A nanobody against a DUF86 domain-containing protein from Hadesarchaea archaeon

A surface that mixes acids, bases and hydrocarbon poses an awkward problem: a partner must cover the nonpolar parts without stranding a charge or bringing like charges together. The largely helical site studied here, on a DUF86 domain-containing protein from Hadesarchaea archaeon, is such a surface. All structures are computed, and every verdict on binding is a prediction drawn from them rather than a measurement.

The target sequence is: MREYHEFSEALKRLELIHTLGPENLVKFRFVVDLGERSVEEAVRALFRMGQLALGGKEPPGDDQQLISLLRRRKILSSAQVRKMRSLLTFRKALLEAKSGEESISAREVYAAFEKLRKDLTELGRTLYGYLPFEMRER

The starting nanobody is: EVQLVESGGGLVQTGDSLRLSCAASGSDTDDSTMAWFRQAPGKQRELVARVEAYYKKKYADFAKVRFTISRDTAKQTVYLQMSSLRPEDTAVYYCAVDFDRELYWGQGTQVTVSS

Predicted structure:
Amino acid sequence: MREYHEFSEALKRLELIHTLGPENLVKFRFVVDLGERSVEEAVRALFRMGQLALGGKEPPGDDQQLISLLRRRKILSSAQVRKMRSLLTFRKALLEAKSGEESISAREVYAAFEKLRKDLTELGRTLYGYLPFEMRER
Amino acid sequence: EVQLVESGGGLVQTGDSLRLSCAASGSDTDDSTMAWFRQAPGKQRELVARVEAYYKKKYADFAKVRFTISRDTAKQTVYLQMSSLRPEDTAVYYCAVDFDRELYWGQGTQVTVSS
């Protein structure tokens, strides 16, 4: 399935940051840039998976309504809703970035990417389980 | 239901540094945006800085150079490191969290900067 494949490939690219560790992030600026691009792609694919998990019944008008519908249908827990909303906010911040506006340490960046990977993996797994059977990868 | 408790305020002199702390309890705030606001007498409450669940931060223009927001998710705590303090920084500083689309506020901690 295309949406899950795009999501899975984006998560694989985030694994590079995990394997490098916090000490090497400052040496490899392109890795942080790749990580941010990969998160943007993963979040976009995750939201498309969320739409598919609803089964095309009541299409959402926007991303916030999508998250609310996934909660109402008990596809996401309350904690998962908070994670999905925070991912939406983070993606918006990435798309709106004009220049390096914040001072942040390599340790903070690494910790954030570790949390991003964990949150994306959990949500992706949850939504994949609600996809129509014919769309699931074998 | 999030409860926020600020600490670290006090009376300092111009040029001093001060670190404010805000401990969250009642619910897990790891996925929430947390922020510092301030309110001087007779003025509206204004954003000082905020930090999102991951690493994106935003500062008011007056704070960009002199203040740093950070968080320790293991302790459910957000910090505001203030340096080069000035009399115009005198205010009550409030911690805030956006939890489940509702803003929760601490009681505030007074910062007074003398000339």

Numbering runs sequentially along each chain, with no antibody scheme. Initially, the binder's CDR1 offers D31 to the target's K83 and K115. In CDR2, Y54 lies among the target's S86, L87, F90, K115 and L116, while K57 pairs with its E108. In CDR3, F99 and D100 meet the target's R82, and R101 faces its R85. Each candidate carries edits to the template, the best binder so far.

For the D30->S + K56->Y candidate, we would expect stronger binding than the starting design's. Position 30 only grazes the target's K115, before and after. Position 56 trades a salt bridge with the target's E36 and contact with F90 for packing against E101, staying beside A93, and the binder's Y55 shifts toward the target's E108 and A111. A ring may suit this partly nonpolar patch better than lysine, though the edits are not separated. Both enter the template.

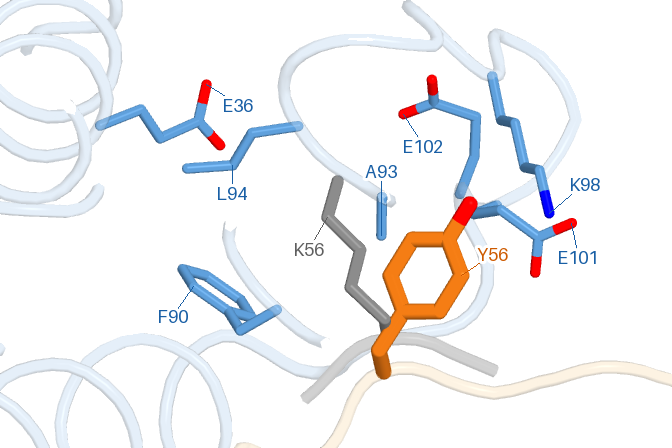
K56->Y near the target's E36, F90, A93 and E101, with the old side chain gray, the new one orange and target residues blue. These views use one predicted model apiece and draw its polar contacts as dashes; the description keeps to bonds found in a majority of the models.

Versus the template, D31->I + Y56->D is predicted to bind far worse. No reliable pose emerges, so only the old contacts offer clues. Isoleucine cannot form D31's salt bridges with the target's K83 and K115, and aspartate brings a negative charge to where Y56 met the target's A93 and acidic E101.

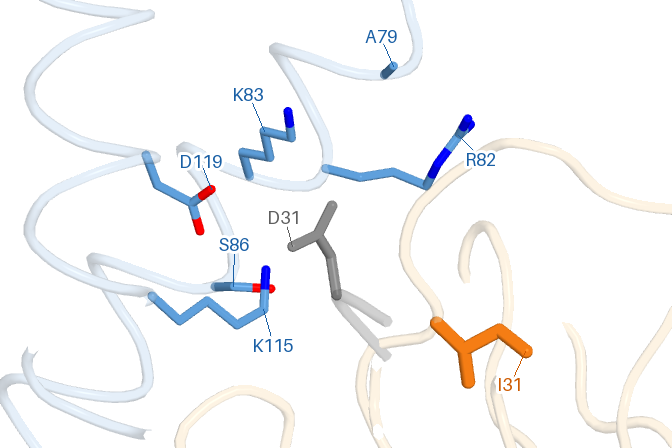
D31->I among the target's R82, K83, K115 and D119.

Introduce K58->R + Y59->T + R101->D and the prediction is a steep decline in binding. Some new contacts look attractive: D101 turns a like-charge encounter with the target's R85 into a salt bridge, and T59 hydrogen-bonds to the target's E102. Against that, R58 approaches the target's positive K98, and the binder's Y55 moves away from the target's E108 and A111, back to E36 and F90. These changes do not clearly explain so large a loss.

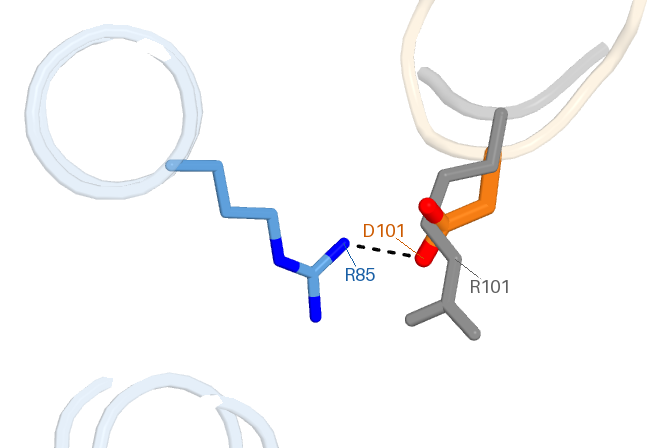
R101->D beside the target's R85.

The modelled grip of Y54->E + K58->D + F99->D is much looser than the template's, and its placement is uncertain. Y54 had filled a largely nonpolar hollow and hydrogen-bonded to the target's D119, a poor setting for a carboxylate. The candidate also gives up F99's packing on the target's R82, whereas K58 had no lasting contact to lose.

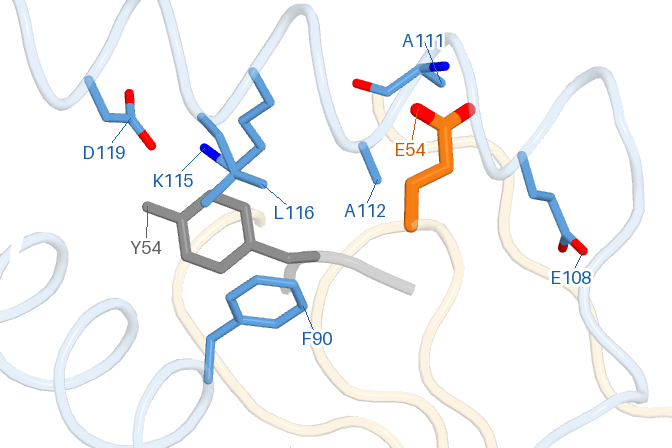
Y54->E, overlaid on the earlier design's pose, near the target's F90, K115, L116 and D119.

With Y54->P + Y56->K, expected binding is far weaker than the template's. The model cannot settle on a complex. Proline lacks tyrosine's reach and hydroxyl and may distort CDR2. Lysine at 56 was compatible with a pose in the starting design, so suspicion falls mainly on position 54.

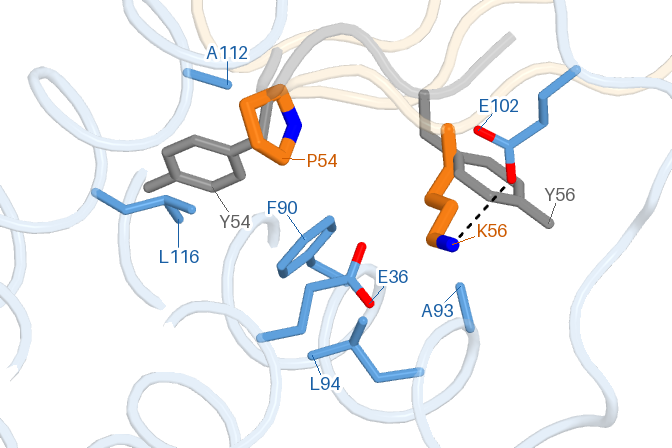
Y54->P + Y56->K near the target's E36, F90, A93 and L116.

Compared with the template, D31->F + E52->Q + A53->S binds far worse in the prediction, with no dependable pose. The binder's E52 only skimmed the target's T89, and A53 its S86 and K115. The more evident cost is a bulky, uncharged ring in place of the aspartate that paired with the target's lysines.

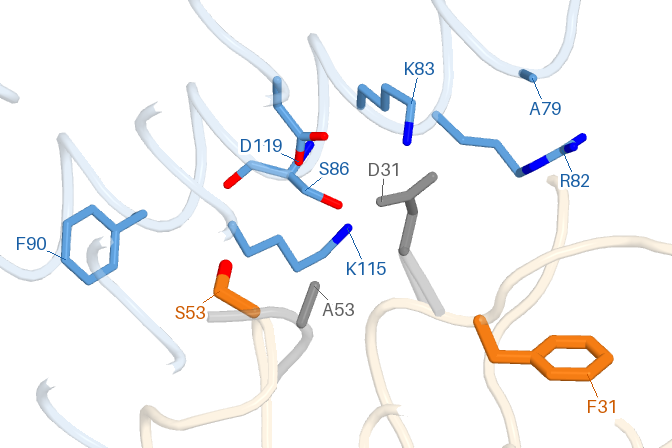
D31->F + A53->S, overlaid on the earlier design's pose, near the target's K83, S86 and K115.

Make the edits Y56->W + Y59->T and the computed result is a decline in binding. Tryptophan keeps the target's A93 and reaches F90 and K98, but leaves E101. T59 again hydrogen-bonds to the target's E102, where Y59 had merely brushed S103. The larger ring may fit less well, or losing Y59 may cost more than its slight contact suggests.

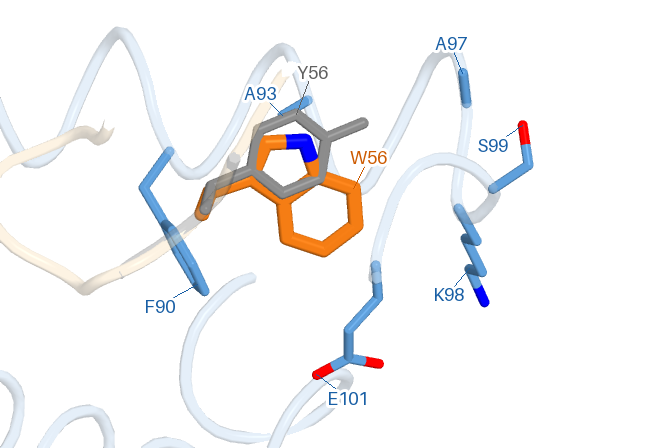
Y56->W near the target's F90, A93, K98 and E101.

The predicted hold of Y54->S + Y59->F is much looser than the template's, and no convincing complex forms. The edit at 59 removes only a hydroxyl from a peripheral residue. Serine at 54 keeps a hydroxyl but is probably too short to reach the target's D119 or cover its L87, F90 and L116.

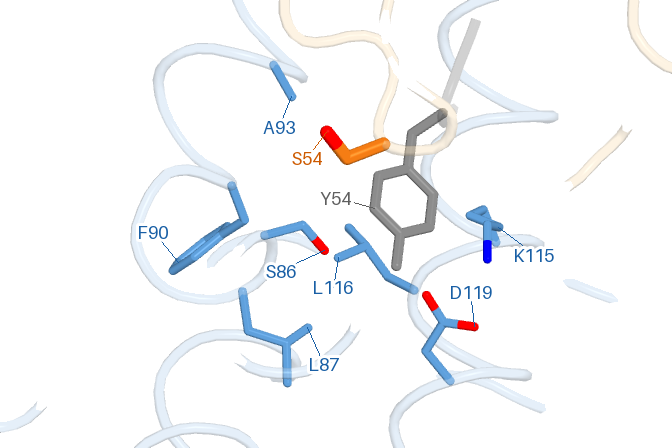
Y54->S among the target's L87, F90, L116 and D119.

For D31->G + Y59->E, we would expect binding far weaker than the template's. The pose is again unresolved. Glycine adds no bulk, so crowding is an unlikely common explanation for the losses at 31, and the missing charge a more plausible one. The new acid at 59, near the target's E102, could also contribute.

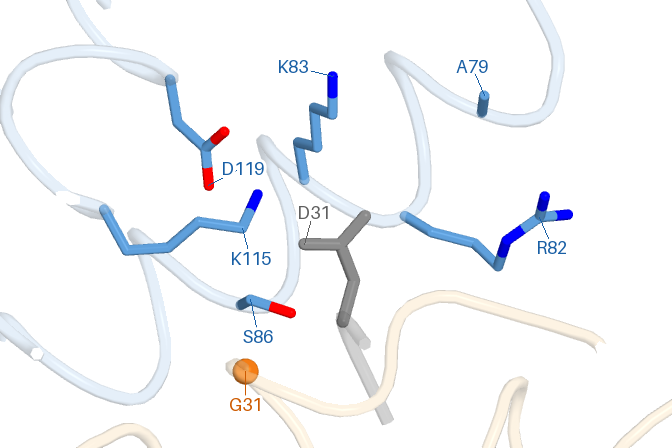
D31->G near the target's R82, K83 and K115.

Versus the template, T29->V + Y56->F is predicted to bind about equally well. Neither residue at 29 makes a sustained contact. Phenylalanine at 56 leaves the target's E101 and packs against F90, A93, L94 and K98, while the binder's Y55 returns to the target's E36 and F90. A six-membered ring seems to serve at 56 with or without a hydroxyl. The template stays unchanged.

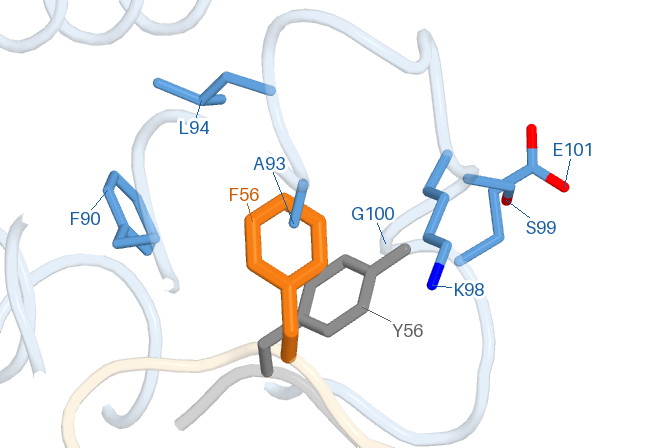
Y56->F near the target's F90, A93, L94 and K98.

Introduce Y54->K + Y55->R and the model gives a sharp fall in binding, with no trustworthy pose. The target's D119 and E108 might seem to invite positive partners. Yet these tyrosines also covered nonpolar surface, Y54 at the target's L87, F90 and L116 and Y55 at its A111 and A112, where flexible, charged chains are probably poor substitutes.

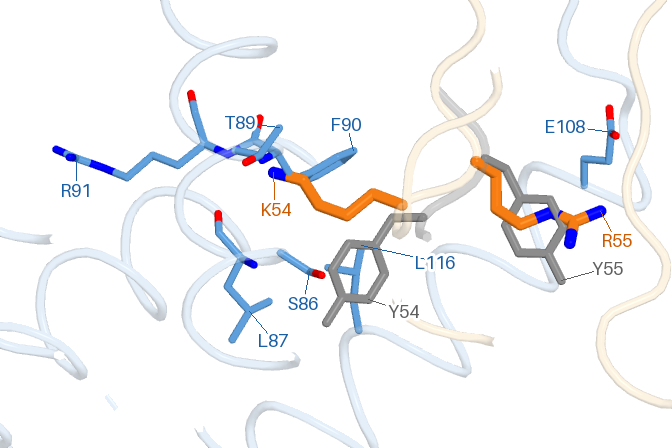
Y54->K + Y55->R, overlaid on the earlier design's pose, near the target's F90, E108 and L116.

The computed grip of T29->V + E52->N + R101->Q is tighter than the template's. Glutamine at 101 still packs against the target's R85, but a hydrogen bond replaces the repulsion between like charges. N52 lightly touches the target's T89, F90 and A93, and V29 remains out of steady contact. Elsewhere, the binder's R50 gains a salt bridge to the target's E102, and Y56 moves from the target's A93 and E101 to A97, hydrogen-bonding to E36. The gain cannot be assigned to one edit, and all three join the template.

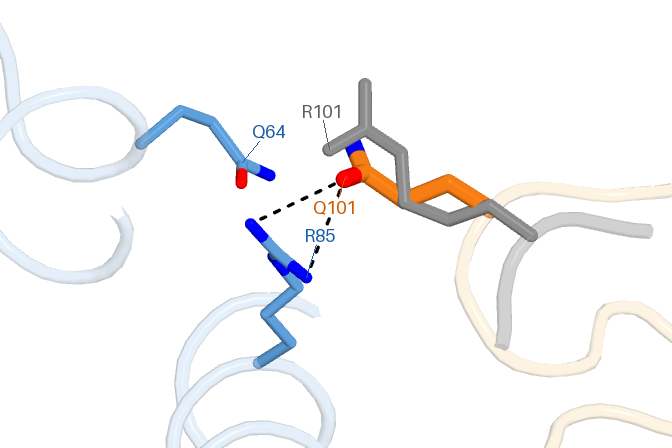
R101->Q near the target's Q64 and R85.

For R50->Y + Y54->T, expected binding is far weaker than the new template's, and the nanobody cannot be placed with confidence. Tyrosine at 50 cannot maintain the salt bridge to the target's E102. Threonine at 54, like serine, probably leaves the hollow underfilled and cannot span the target's S86 and D119, both hydrogen-bond partners of Y54.

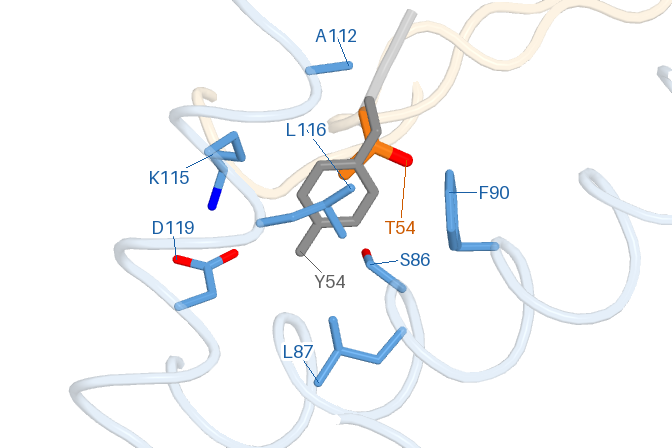
Y54->T among the target's S86, F90, L116 and D119.

Against the template, D31->T + T33->L + F99->T is predicted to bind far worse. Here the damage is visible. T31 still rests against the target's R82 and K83, but the salt bridges to K83 and K115 are gone. T99 loses the target's R82, and L33 loses a faint contact with its T89. The binder's unedited D100 also releases the target's R82, and Q101 drops its hydrogen bond to R85, suggesting that CDR3 loosens as a whole.

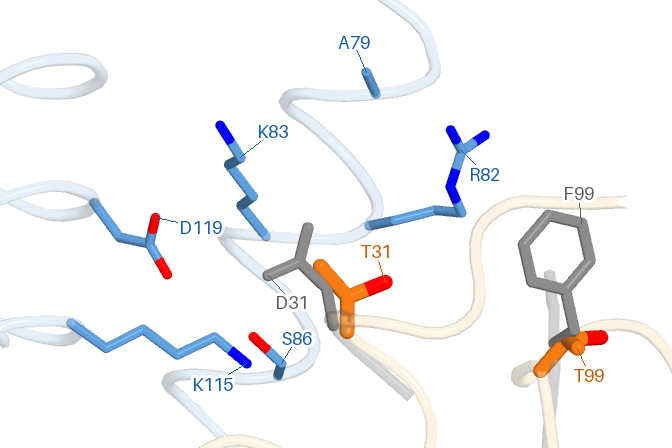
D31->T + F99->T near the target's R82, K83 and K115.

Introduce N52->T + Y55->F and there is essentially no shift in predicted binding. F55 keeps tyrosine's packing on the target's I104, E108, A111 and A112, so the hydroxyl appears dispensable. T52 settles against the target's T89. The binder's K58 gains a salt bridge to the target's E96 while Y56 loses its hydrogen bond to E36, changes that may offset each other. The template is retained.

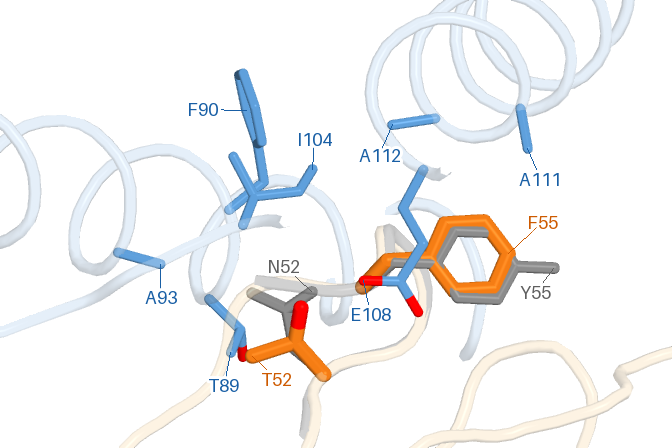
N52->T + Y55->F near the target's T89, I104, E108 and A112.

The best design overall therefore carries T29->V + D30->S + E52->N + K56->Y + R101->Q. It has a confidently modelled interface and is predicted to bind far better than the start.

Its sequence is: EVQLVESGGGLVQTGDSLRLSCAASGSDVSDSTMAWFRQAPGKQRELVARVNAYYYKKYADFAKVRFTISRDTAKQTVYLQMSSLRPEDTAVYYCAVDFDQELYWGQGTQVTVSS

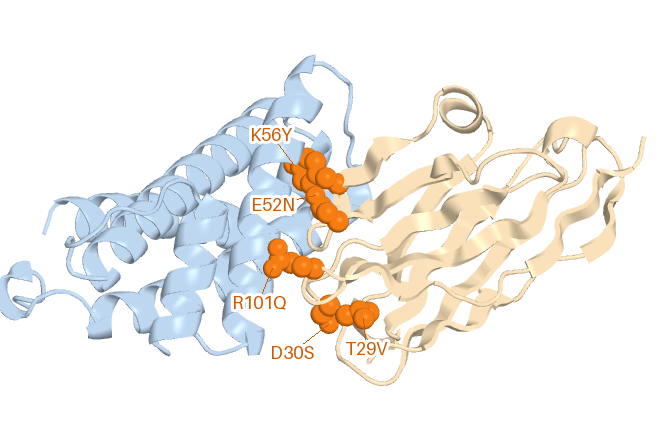
The final complex, with the target pale blue, the binder pale orange and side chains that differ from the start as orange spheres.

For this target, the predictions favor an aromatic CDR2 core flanked by matched charges. Binder position 54 wants tyrosine, covering the target's L87, F90 and L116 and hydrogen-bonding to S86 and D119. Every candidate that replaces it loses its pose, although each carries other edits too. Position 55 accepts tyrosine or phenylalanine against the target's I104, A111 and A112, and position 56 accepts either beside its F90 and L94.

Around that core, the models favor aspartate at binder position 31 for the target's K83 and K115, F99 and D100 for its R82, R50 for its E102 and K57 for its E108. Neutral, polar glutamine appears to suit position 101, facing the target's R85. The predictions argue against small or charged residues at 54, removing the acid at 31 and, more tentatively, replacing Y59. They also caution against judging an edit by a new salt bridge or hydrogen bond alone, since the rest of the interface can shift with it.